The target is a tRNA intron endonuclease catalytic domain-containing protein from Candidatus Marsarchaeota: MSSTLKDFWSIYSIYADLTDQGKKVAYDDELGCILQIKGEKRGYVPLSYDRPLTLKALVEKAKKLEELGWIAVLAIVDEHGTVTYYSVNTRPPSLELLN

The starting binder is a nanobody: EVQLVESGGGLVQPGGSLRLSCAASGRNFSRYDTAWFRQAPGQEREFVAGIYVDVGLTLYADSVRGRFTNSRDNSKNTLYLQMNSLRAEDTAVYYCAAARASTDRVIIFPSGMDYWGQGTLVTVSS

Predicted starting complex, target first:
Amino acid sequence: MSSTLKDFWSIYSIYADLTDQGKKVAYDDELGCILQIKGEKRGYVPLSYDRPLTLKALVEKAKKLEELGWIAVLAIVDEHGTVTYYSVNTRPPSLELLN
Amino acid sequence: EVQLVESGGGLVQPGGSLRLSCAASGRNFSRYDTAWFRQAPGQEREFVAGIYVDVGLTLYADSVRGRFTNSRDNSKNTLYLQMNSLRAEDTAVYYCAAARASTDRVIIFPSGMDYWGQGTLVTVSS
């Protein structure tokens, strides 16, 4: 595994934002994700606004997290350092017709 | 070519519910990724919810998780956004959007969508 300075800043930004919310988190280098240790078992997949992540790559990481018992959350850091979070569901959407 | 028409917007009190619909036209609509975006005055469009068919992924902005349900009925070529427990900050013009399904990038920014509806205004006011 290797990280650039931009990757480090994205991870730090997310870590700081989650800590400011009062969450207990730790970075897992092997998974490349920030893991919430207390409360909901949320695993945060980091994404910088200027570093695209393919949908395939997101799904692969989300499935790994889900296999290990974590709820996958996409965390995007914008150009201002603001973090936005997205809940990830890897089930086929066509099976979820809720009418 | 895909045409999208939203409906269901309106004025609602905080805590209320609305169901938005997006009627789609075009061949093979089941092969399209679809999403809802919203835009409040003076803000950029923001992603609300999406269904990405080739990868089997559904995404929600975390701010709407548990309150909004995005679904689609391929037999009717229709998208739905069920919005419950509405808050003042949900006030916006809501747009449905579509793009040919892709596995190569995340389609949660407006620049990734090829087709857009006209928008439907949702106002949440006490």
């Amino acid at each position: 595994m290797s990280s650039t300075l931009k990757d480090f800043w994205s991870i730090y930004s997310i870590y700081a934002d989650l800590t400011d919310q009062g969450k207990k988190v730790a970075y897992d280098d092997e998974l490349g994700c920030i893991l919430q240790i207390k409360g909901e078992k949320r695993g945060y997949v980091p994404l910088s606004y200027d570093r695209p992540l393919t949908l395939k790559a997101l799904v692969e990481k989300a499935k790994k997290l889900e296999e290990l018992g974590w709820i996958a959350v996409l965390a995007i850091v914008d150009e201002h350092g603001t973090v936005t979070y997205y809940s990830v569901n890897t089930r086929p959407p066509s099976l979820e017709l809720l009418n | 070519e895909v045409q999208l028409v939203e409906s269901g917007g309106g004025l609602v009190q905080p805590g209320g519910s609305l169901r938005l619909s997006c009627a789609a036209s075009g061949r093979n609509f089941s092969r399209y990724d679809t999403a809802w975006f919203r835009q409040a005055p003076g803000q950029e469009r923001e992603f609300v919810a999406g269904i990405y068919v080739d990868v089997g992924l559904t995404l929600y902005a975390d701010s709407v998780r548990g309150r909004f349900t995005n679904s689609r009925d391929n037999s009717k070529n229709t998208l739905y956004l069920q919005m419950n427990s509405l808050r003042a900050e949900d006030t916006a013009v809501y747009y449905c959007a579509a793009a040919r399904a892709s596995t190569d990038r995340v389609i949660i920014f407006p620049s990734g969508m090829d087709y857009w509806g006209q928008g439907t205004l949702v106002t949440v006011s006490s």

The site combines a helical patch around target Leu55 and Val59, a strand from Tyr85 to Asn89, and the following loop through Pro93. The binder's CDR2 and neighbouring framework hydrogen-bond along the strand, while CDR3 meets the helix and target Ile76 and Tyr86. Numbering is sequential along each chain, rather than by an antibody scheme. All structures and changes in binding are computed, not measured.

The first trial mutates Thr103 to Leu, Asp104 to Lys and Ile108 to Val, and predicted binding is worse than at the start. Leu103 packs against target Leu55 but loses the backbone hydrogen bonds that Thr103 makes with Leu55 and Lys56, probably a poor exchange. The shorter Val108 keeps target Tyr86 and releases Ile76.

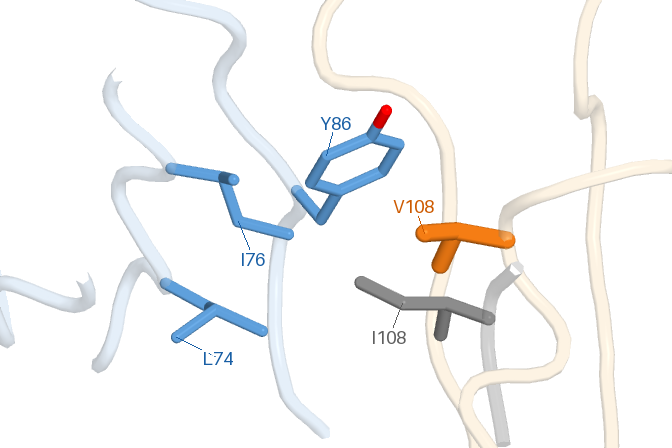
Ile108 to Val beside target Leu74, Ile76 and Tyr86, with the old side chain gray, the new one orange and target residues blue. In every panel, a dashed line is a polar contact in that particular model; the text goes by what most predictions agree on, which may be fewer bonds.

With Ile51 to Met, Val55 to Tyr and Leu59 to Tyr, the modelled binder falls far short of the starting design. No reliable pose emerges. The original side chains rest on target Pro93, the Leu55 and Val59 pair, and Val88, respectively, where there may be little room for aromatic rings.

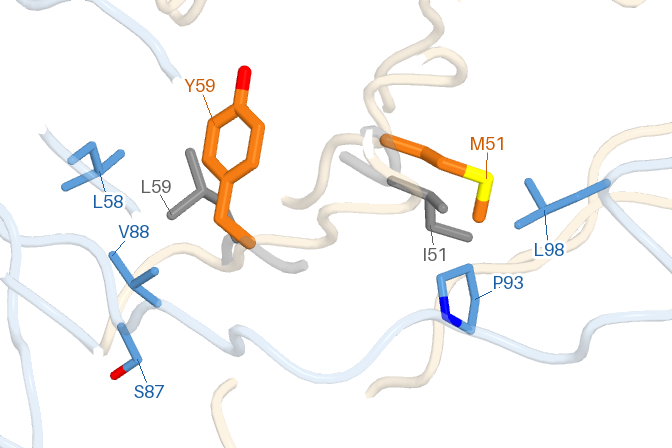
Leu59 to Tyr and Ile51 to Met near target Ser87, Val88 and Pro93.

For Gly56 to Asp, Asp104 to Arg and Ile107 to Val, affinity is estimated to be much lower. The variant cannot be placed with confidence, so the cause is uncertain. Gly56 originally skims the target from Asn89 to Pro93, where a charged side chain might be hard to accommodate.

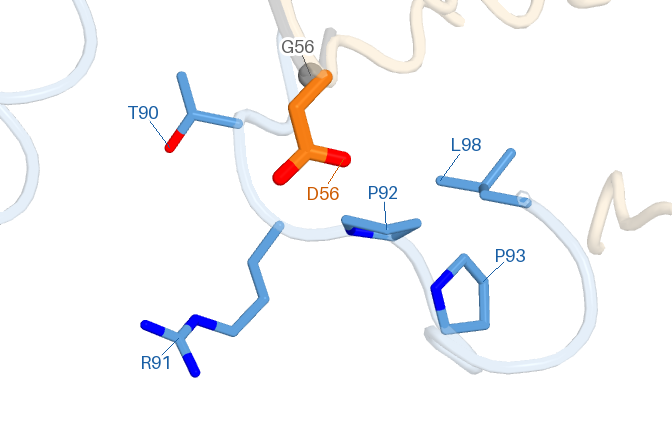
Gly56 to Asp beside target Thr90, Arg91, Pro92 and Pro93.

The binder carrying Ile51 to Val, Gly56 to Ala and Thr103 to Asp shows a predicted loss of affinity. Val51 no longer reaches target Pro93, Asp103 lacks the backbone bonds to the helix, and binder Arg65 loses its hydrogen bond to target Ser87. Ala56 adds no firm contact to compensate.

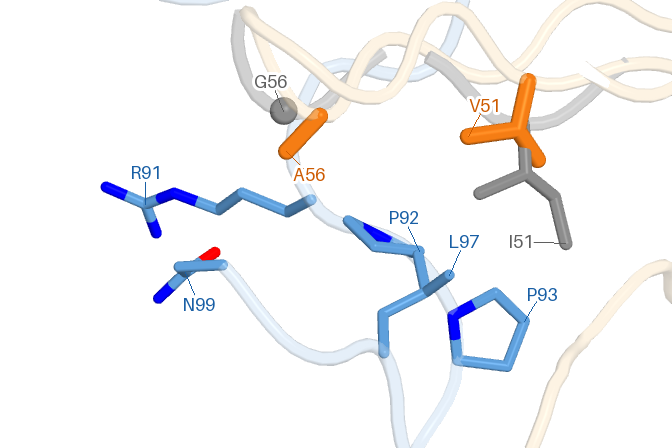
Gly56 to Ala and Ile51 to Val near target Arg91, Pro92 and Pro93.

Mutating Gly56 to Ile, Asp104 to His and Phe109 to Trp shifts predicted binding unfavorably. Ile56 gains packing on target Pro92, and Trp109 retains Ile76. Binder Arg65 gains contact with target Ile71 but loses its bond to Ser87. These mixed changes do not clearly explain the decline.

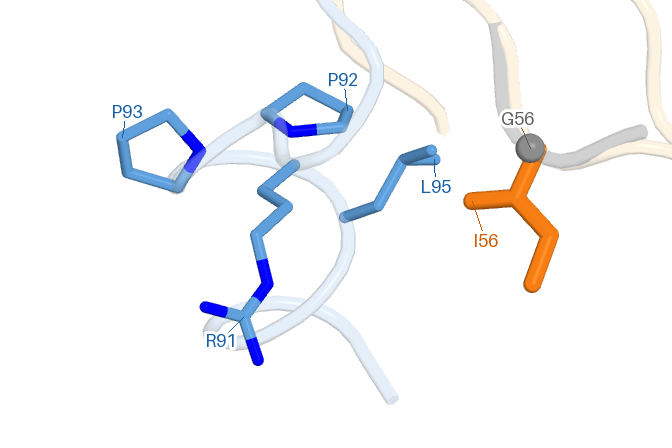
Gly56 to Ile beside target Arg91, Pro92 and Pro93.

Together, Tyr52 to Phe, Leu57 to Ala and Ile108 to Val are predicted to stabilize the complex. Phe52 stays on target Leu55 and Val108 on Tyr86. Ala57 trades target Val59 and Val88 for Thr90, while binder Thr58 now meets target Pro92, suggesting that a smaller side chain lets CDR2 settle against the loop. No mutation can be credited alone, and all three are carried forward in the best design so far.

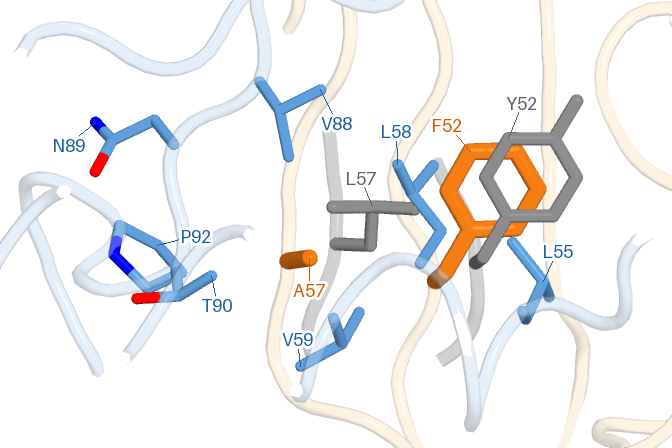
Leu57 to Ala and Tyr52 to Phe near target Leu55, Val59, Val88 and Thr90.

The next trial mutates Gly56 to His, Leu59 to Thr and Phe109 to Val, and likely binds less well than this new design, according to prediction. His56 picks up target Pro92, but Thr59 only grazes Val88 and Val109 loses Ile76. Shortening two hydrophobic side chains plausibly costs more than the histidine supplies.

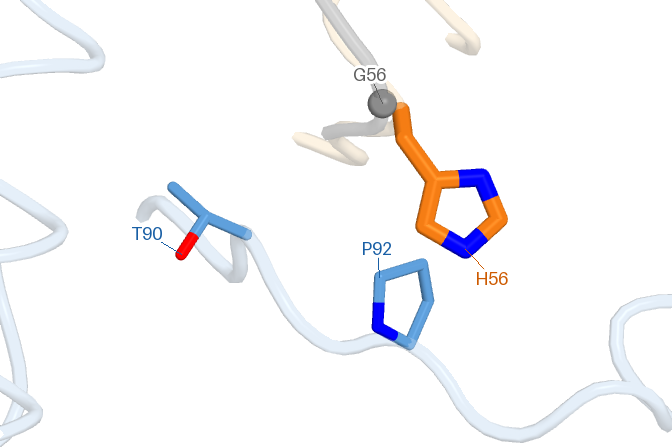
Gly56 to His beside target Thr90 and Pro92.

With Phe52 to Arg, Asp104 to Ser and Val108 to Ile, the binder is predicted to underperform the best design so far by a wide margin. Its position on the target is unresolved. Since the starting design accommodates Ile108, a likelier problem is charged arginine replacing the ring against nonpolar target Leu55.

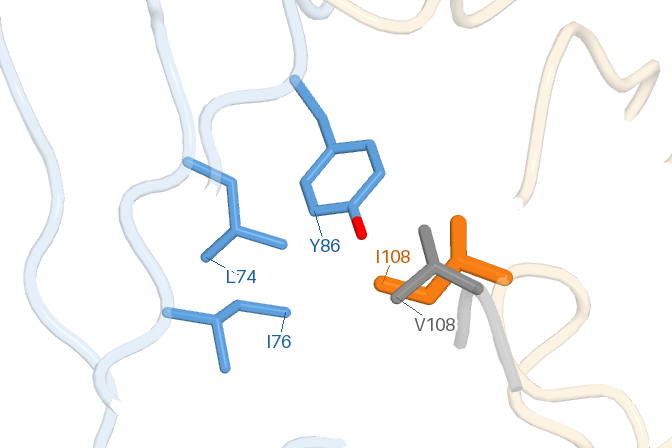
Val108 to Ile near target Leu74, Ile76 and Tyr86, with the variant laid onto the earlier pose.

For Val106 to Ile, Ile107 to Gly and Met113 to Tyr, estimated affinity is higher. Whereas Val106 only brushes the target, Ile106 packs on Leu53, Thr54 and Leu55. Gly107 gives up contacts with target Leu55, Leu58 and Leu74, and position 113 makes no steady contact either way. Binder Asp104 gains a backbone hydrogen bond to target Leu55 and binder Val55 reaches target Lys56, although Thr58 leaves target Pro92. The flexible glycine may let CDR3 fit the helix better. All three mutations join the best design so far, against which subsequent trials are compared.

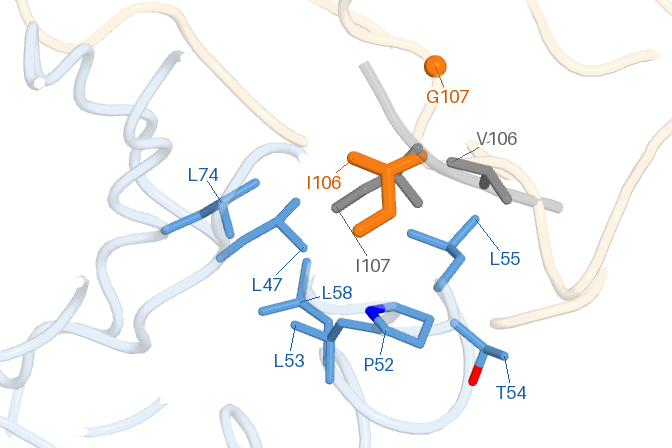
Val106 to Ile and Ile107 to Gly near target Leu53, Thr54, Leu55, Leu58 and Leu74.

The variant with Phe52 to Tyr, Thr103 to Leu and Arg105 to Ile shows a computed loss of affinity. Tyr52 still covers target Leu55, and Ile105 makes only glancing contact. Replacing Thr103 again removes its backbone bonds, perhaps by changing the shape of CDR3, and binder Phe109 parts from target Ile76.

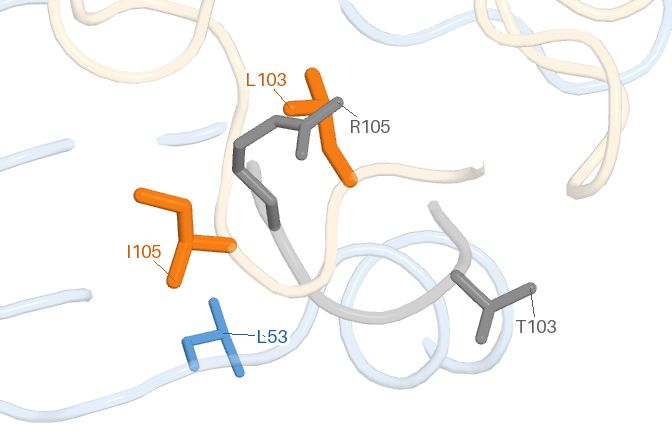
Thr103 to Leu and Arg105 to Ile near target Leu53, with the old binder laid onto the new pose.

Introducing Ile51 to Leu, Phe52 to Trp and Val55 to Ile shifts predicted binding sharply for the worse. Leu51 loosens from target Pro93, while the larger Trp52 and Ile55 both stay on target Leu55. Their bulk may displace CDR3, which loses the backbone bonds from Thr103 to target Lys56 and from Asp104 to target Leu55, along with its Ile76 contact. New contacts elsewhere do not appear to compensate.

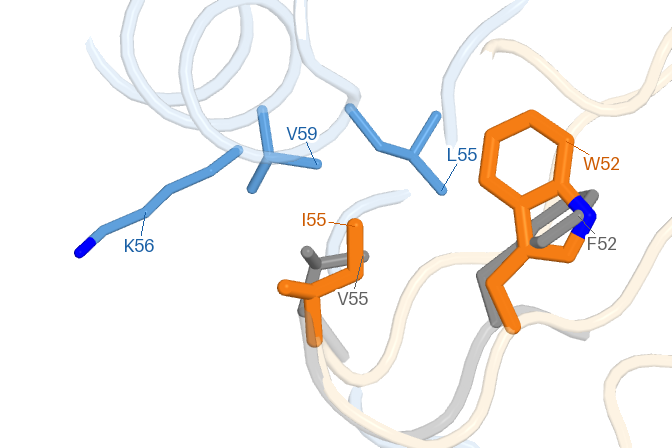
Val55 to Ile and Phe52 to Trp beside target Leu55, Lys56 and Val59.

Val55 to Pro, Leu59 to Phe and Val108 to Arg are predicted to destabilize the complex greatly. The model gives no dependable arrangement. Proline could distort CDR2, phenylalanine could crowd target Val88, and arginine brings charge to a hydrophobic contact with Tyr86, but these possibilities cannot be separated.

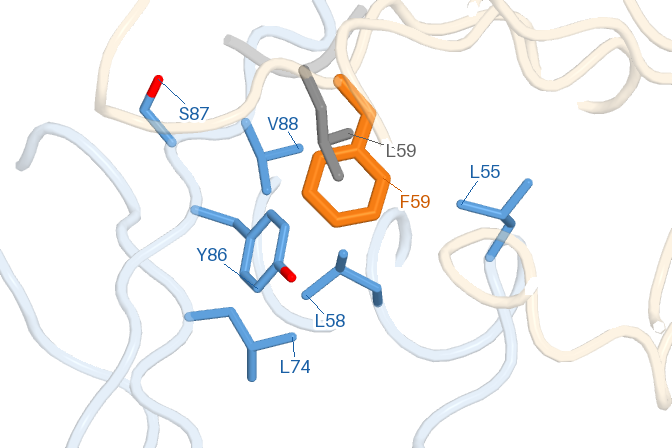
Leu59 to Phe near target Leu58, Tyr86, Ser87 and Val88.

After mutation of Ile51 to Val, Val55 to Trp and Asp104 to Ser, expected binding is far worse than that of the best design so far. Trp55 keeps only Leu55 of the valine's helical partners, and Val51 scarcely meets target Pro93. Positions 103 and 104 lose their backbone bonds and Ile106 leaves target Leu55, consistent with the large ring pushing the helix away.

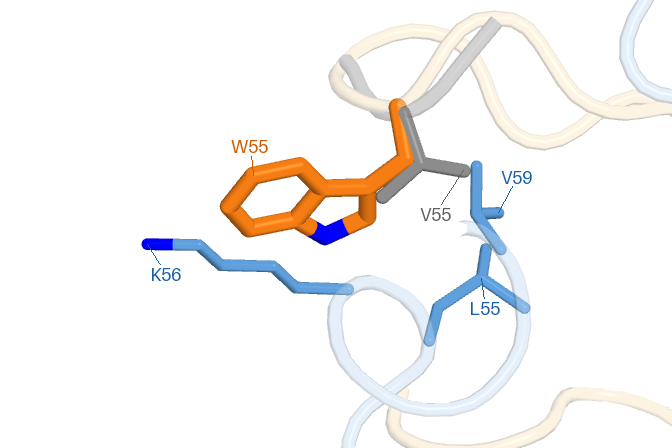
Val55 to Trp beside target Leu55, Lys56 and Val59.

With Val53 to Gly, Thr58 to Arg and Ser102 to Tyr, the modelled binder underperforms substantially. Arg58 keeps the backbone bond to target Asn89 and adds packing on Asn89 and Pro93, a hydrogen bond to the Arg91 backbone and a salt bridge with Glu96. Gly53 and Tyr102 hardly engage. However, binder Val55 loses its packing on the helix, which may matter more than the new polar contacts.

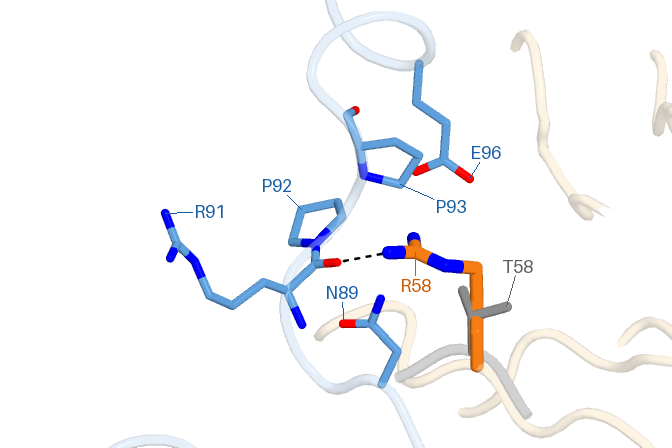
Thr58 to Arg among target Asn89, Arg91, Pro93 and Glu96.

For Ile51 to Leu, Gly56 to Ala and Ala57 to Pro, estimated affinity is much lower. Pro57 gains packing on target Leu55 and Val59, but Leu51 leaves Pro93, and CDR3 loses backbone bonds at Thr103 and Asp104. A stiffer CDR2 may prevent the two binder loops from fitting simultaneously.

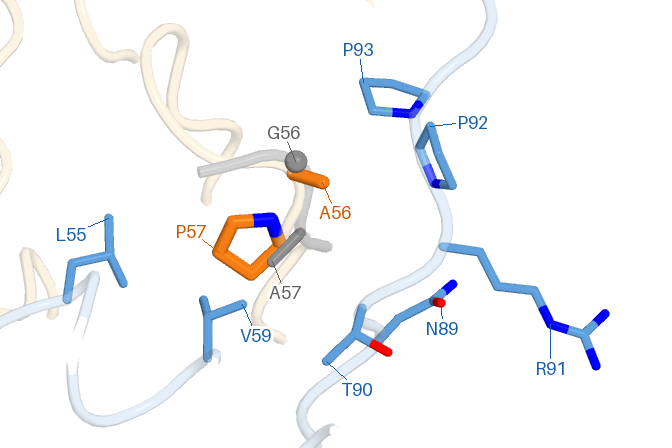
Ala57 to Pro and Gly56 to Ala near target Leu55, Val59 and Asn89 to Pro93.

The binder carrying Phe52 to His, Leu59 to Tyr and Asp104 to Gly shows a large predicted loss of affinity. The mutations affect packing on target Leu55 and Val88 and a residue whose backbone bonds to Leu55. As in the earlier variants with an aromatic residue at binder position 59, no convincing pose is found.

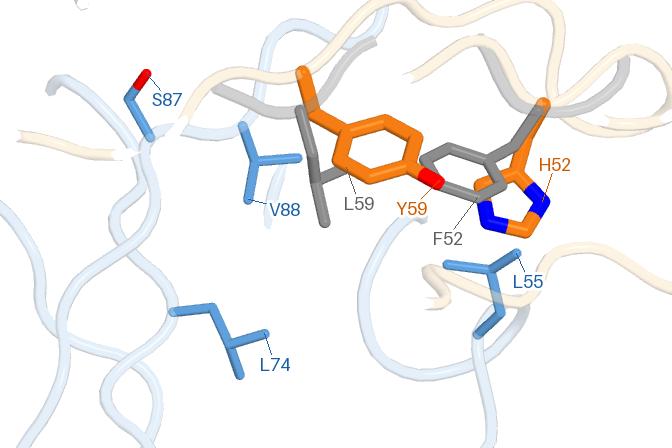
Leu59 to Tyr and Phe52 to His near target Leu55 and Val88, with the variant laid onto the earlier pose.

Mutating Val53 to Met, Ile106 to Glu and Val108 to Met shifts computed binding very unfavorably. Glu106 hydrogen-bonds to the backbone of target Leu53 but gives up packing on Thr54 and Leu55. Met108 adds target Leu58, yet binder Phe109 loses target Ile76, and the backbone bond to Leu55 passes from Asp104 to Arg105. A carboxylate probably substitutes poorly for isoleucine on this largely nonpolar surface.

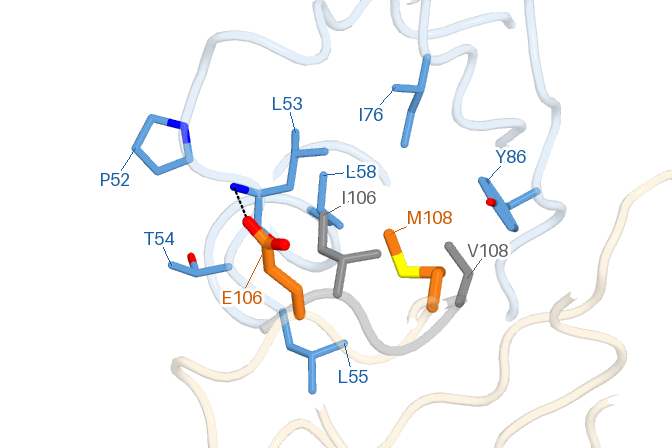
Ile106 to Glu and Val108 to Met near target Leu53, Leu55, Leu58 and Tyr86.

Phe52 to Tyr, Asp104 to Glu and Arg105 to Lys leave the predicted stability of the complex essentially unchanged. Tyr52 remains on target Leu55, Glu104 keeps the backbone bond and adds packing on Thr54, and Lys105 stays peripheral. These conservative mutations appear tolerated, but are not carried forward.

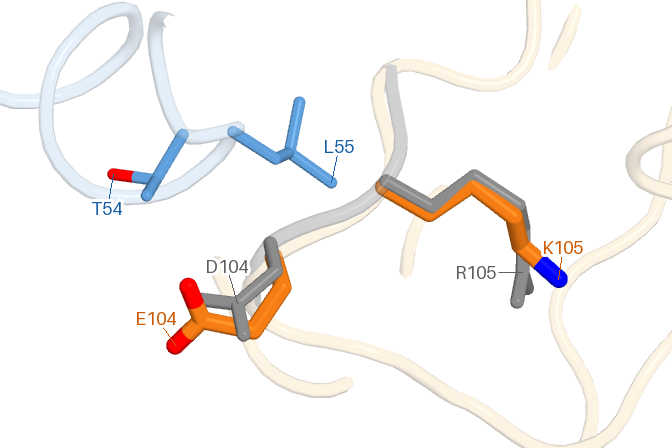
Asp104 to Glu and Arg105 to Lys beside target Thr54 and Leu55.

The best design overall carries Tyr52 to Phe, Leu57 to Ala, Val106 to Ile, Ile107 to Gly, Ile108 to Val and Met113 to Tyr. It has a confidently modelled interface and is predicted to bind far better than the start.

Its sequence is: EVQLVESGGGLVQPGGSLRLSCAASGRNFSRYDTAWFRQAPGQEREFVAGIFVDVGATLYADSVRGRFTNSRDNSKNTLYLQMNSLRAEDTAVYYCAAARASTDRIGVFPSGYDYWGQGTLVTVSS

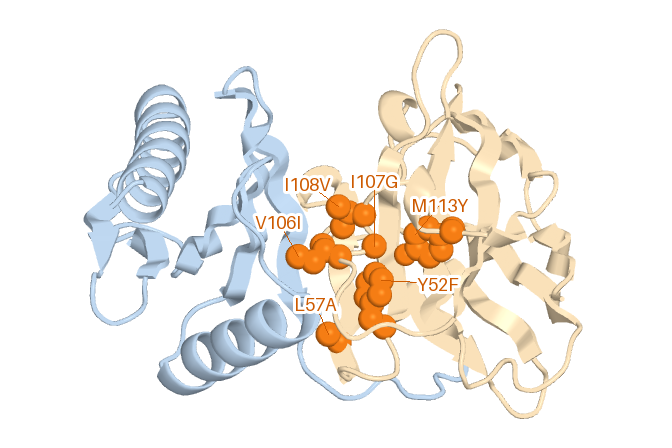
The final complex, with the target pale blue, the binder pale orange and side chains that differ from the start as orange spheres.

The predictions favor a binder that holds the target's strand and helix together. Along the strand, binder Thr58, Tyr60 and Asp62 make backbone bonds to target Asn89, Ser87 and Tyr85, supported by salt bridges from Asp62 to target Arg42 and from Arg65 to target Glu40. At the helix, the favored arrangement has backbone bonds from Thr103 and an acidic residue at 104, with Phe or Tyr at 52, compact Val55 and hydrophobic Ile106 around target Leu55. Binder Ile51, Leu59, Val108 and Phe109 supply nonpolar packing on target Pro93, Val88, Tyr86 and Ile76, respectively, and the best design keeps small residues at 56, 57 and 107.

Because the mutations come in groups, individual preferences remain inferences. The predictions argue against replacing Ile51, Gly56 or Thr103, enlarging Val55, placing a ring at 59, or putting charge into the hydrophobic contacts. They also disfavor new contacts gained at the expense of the hold on the helix around target Leu55.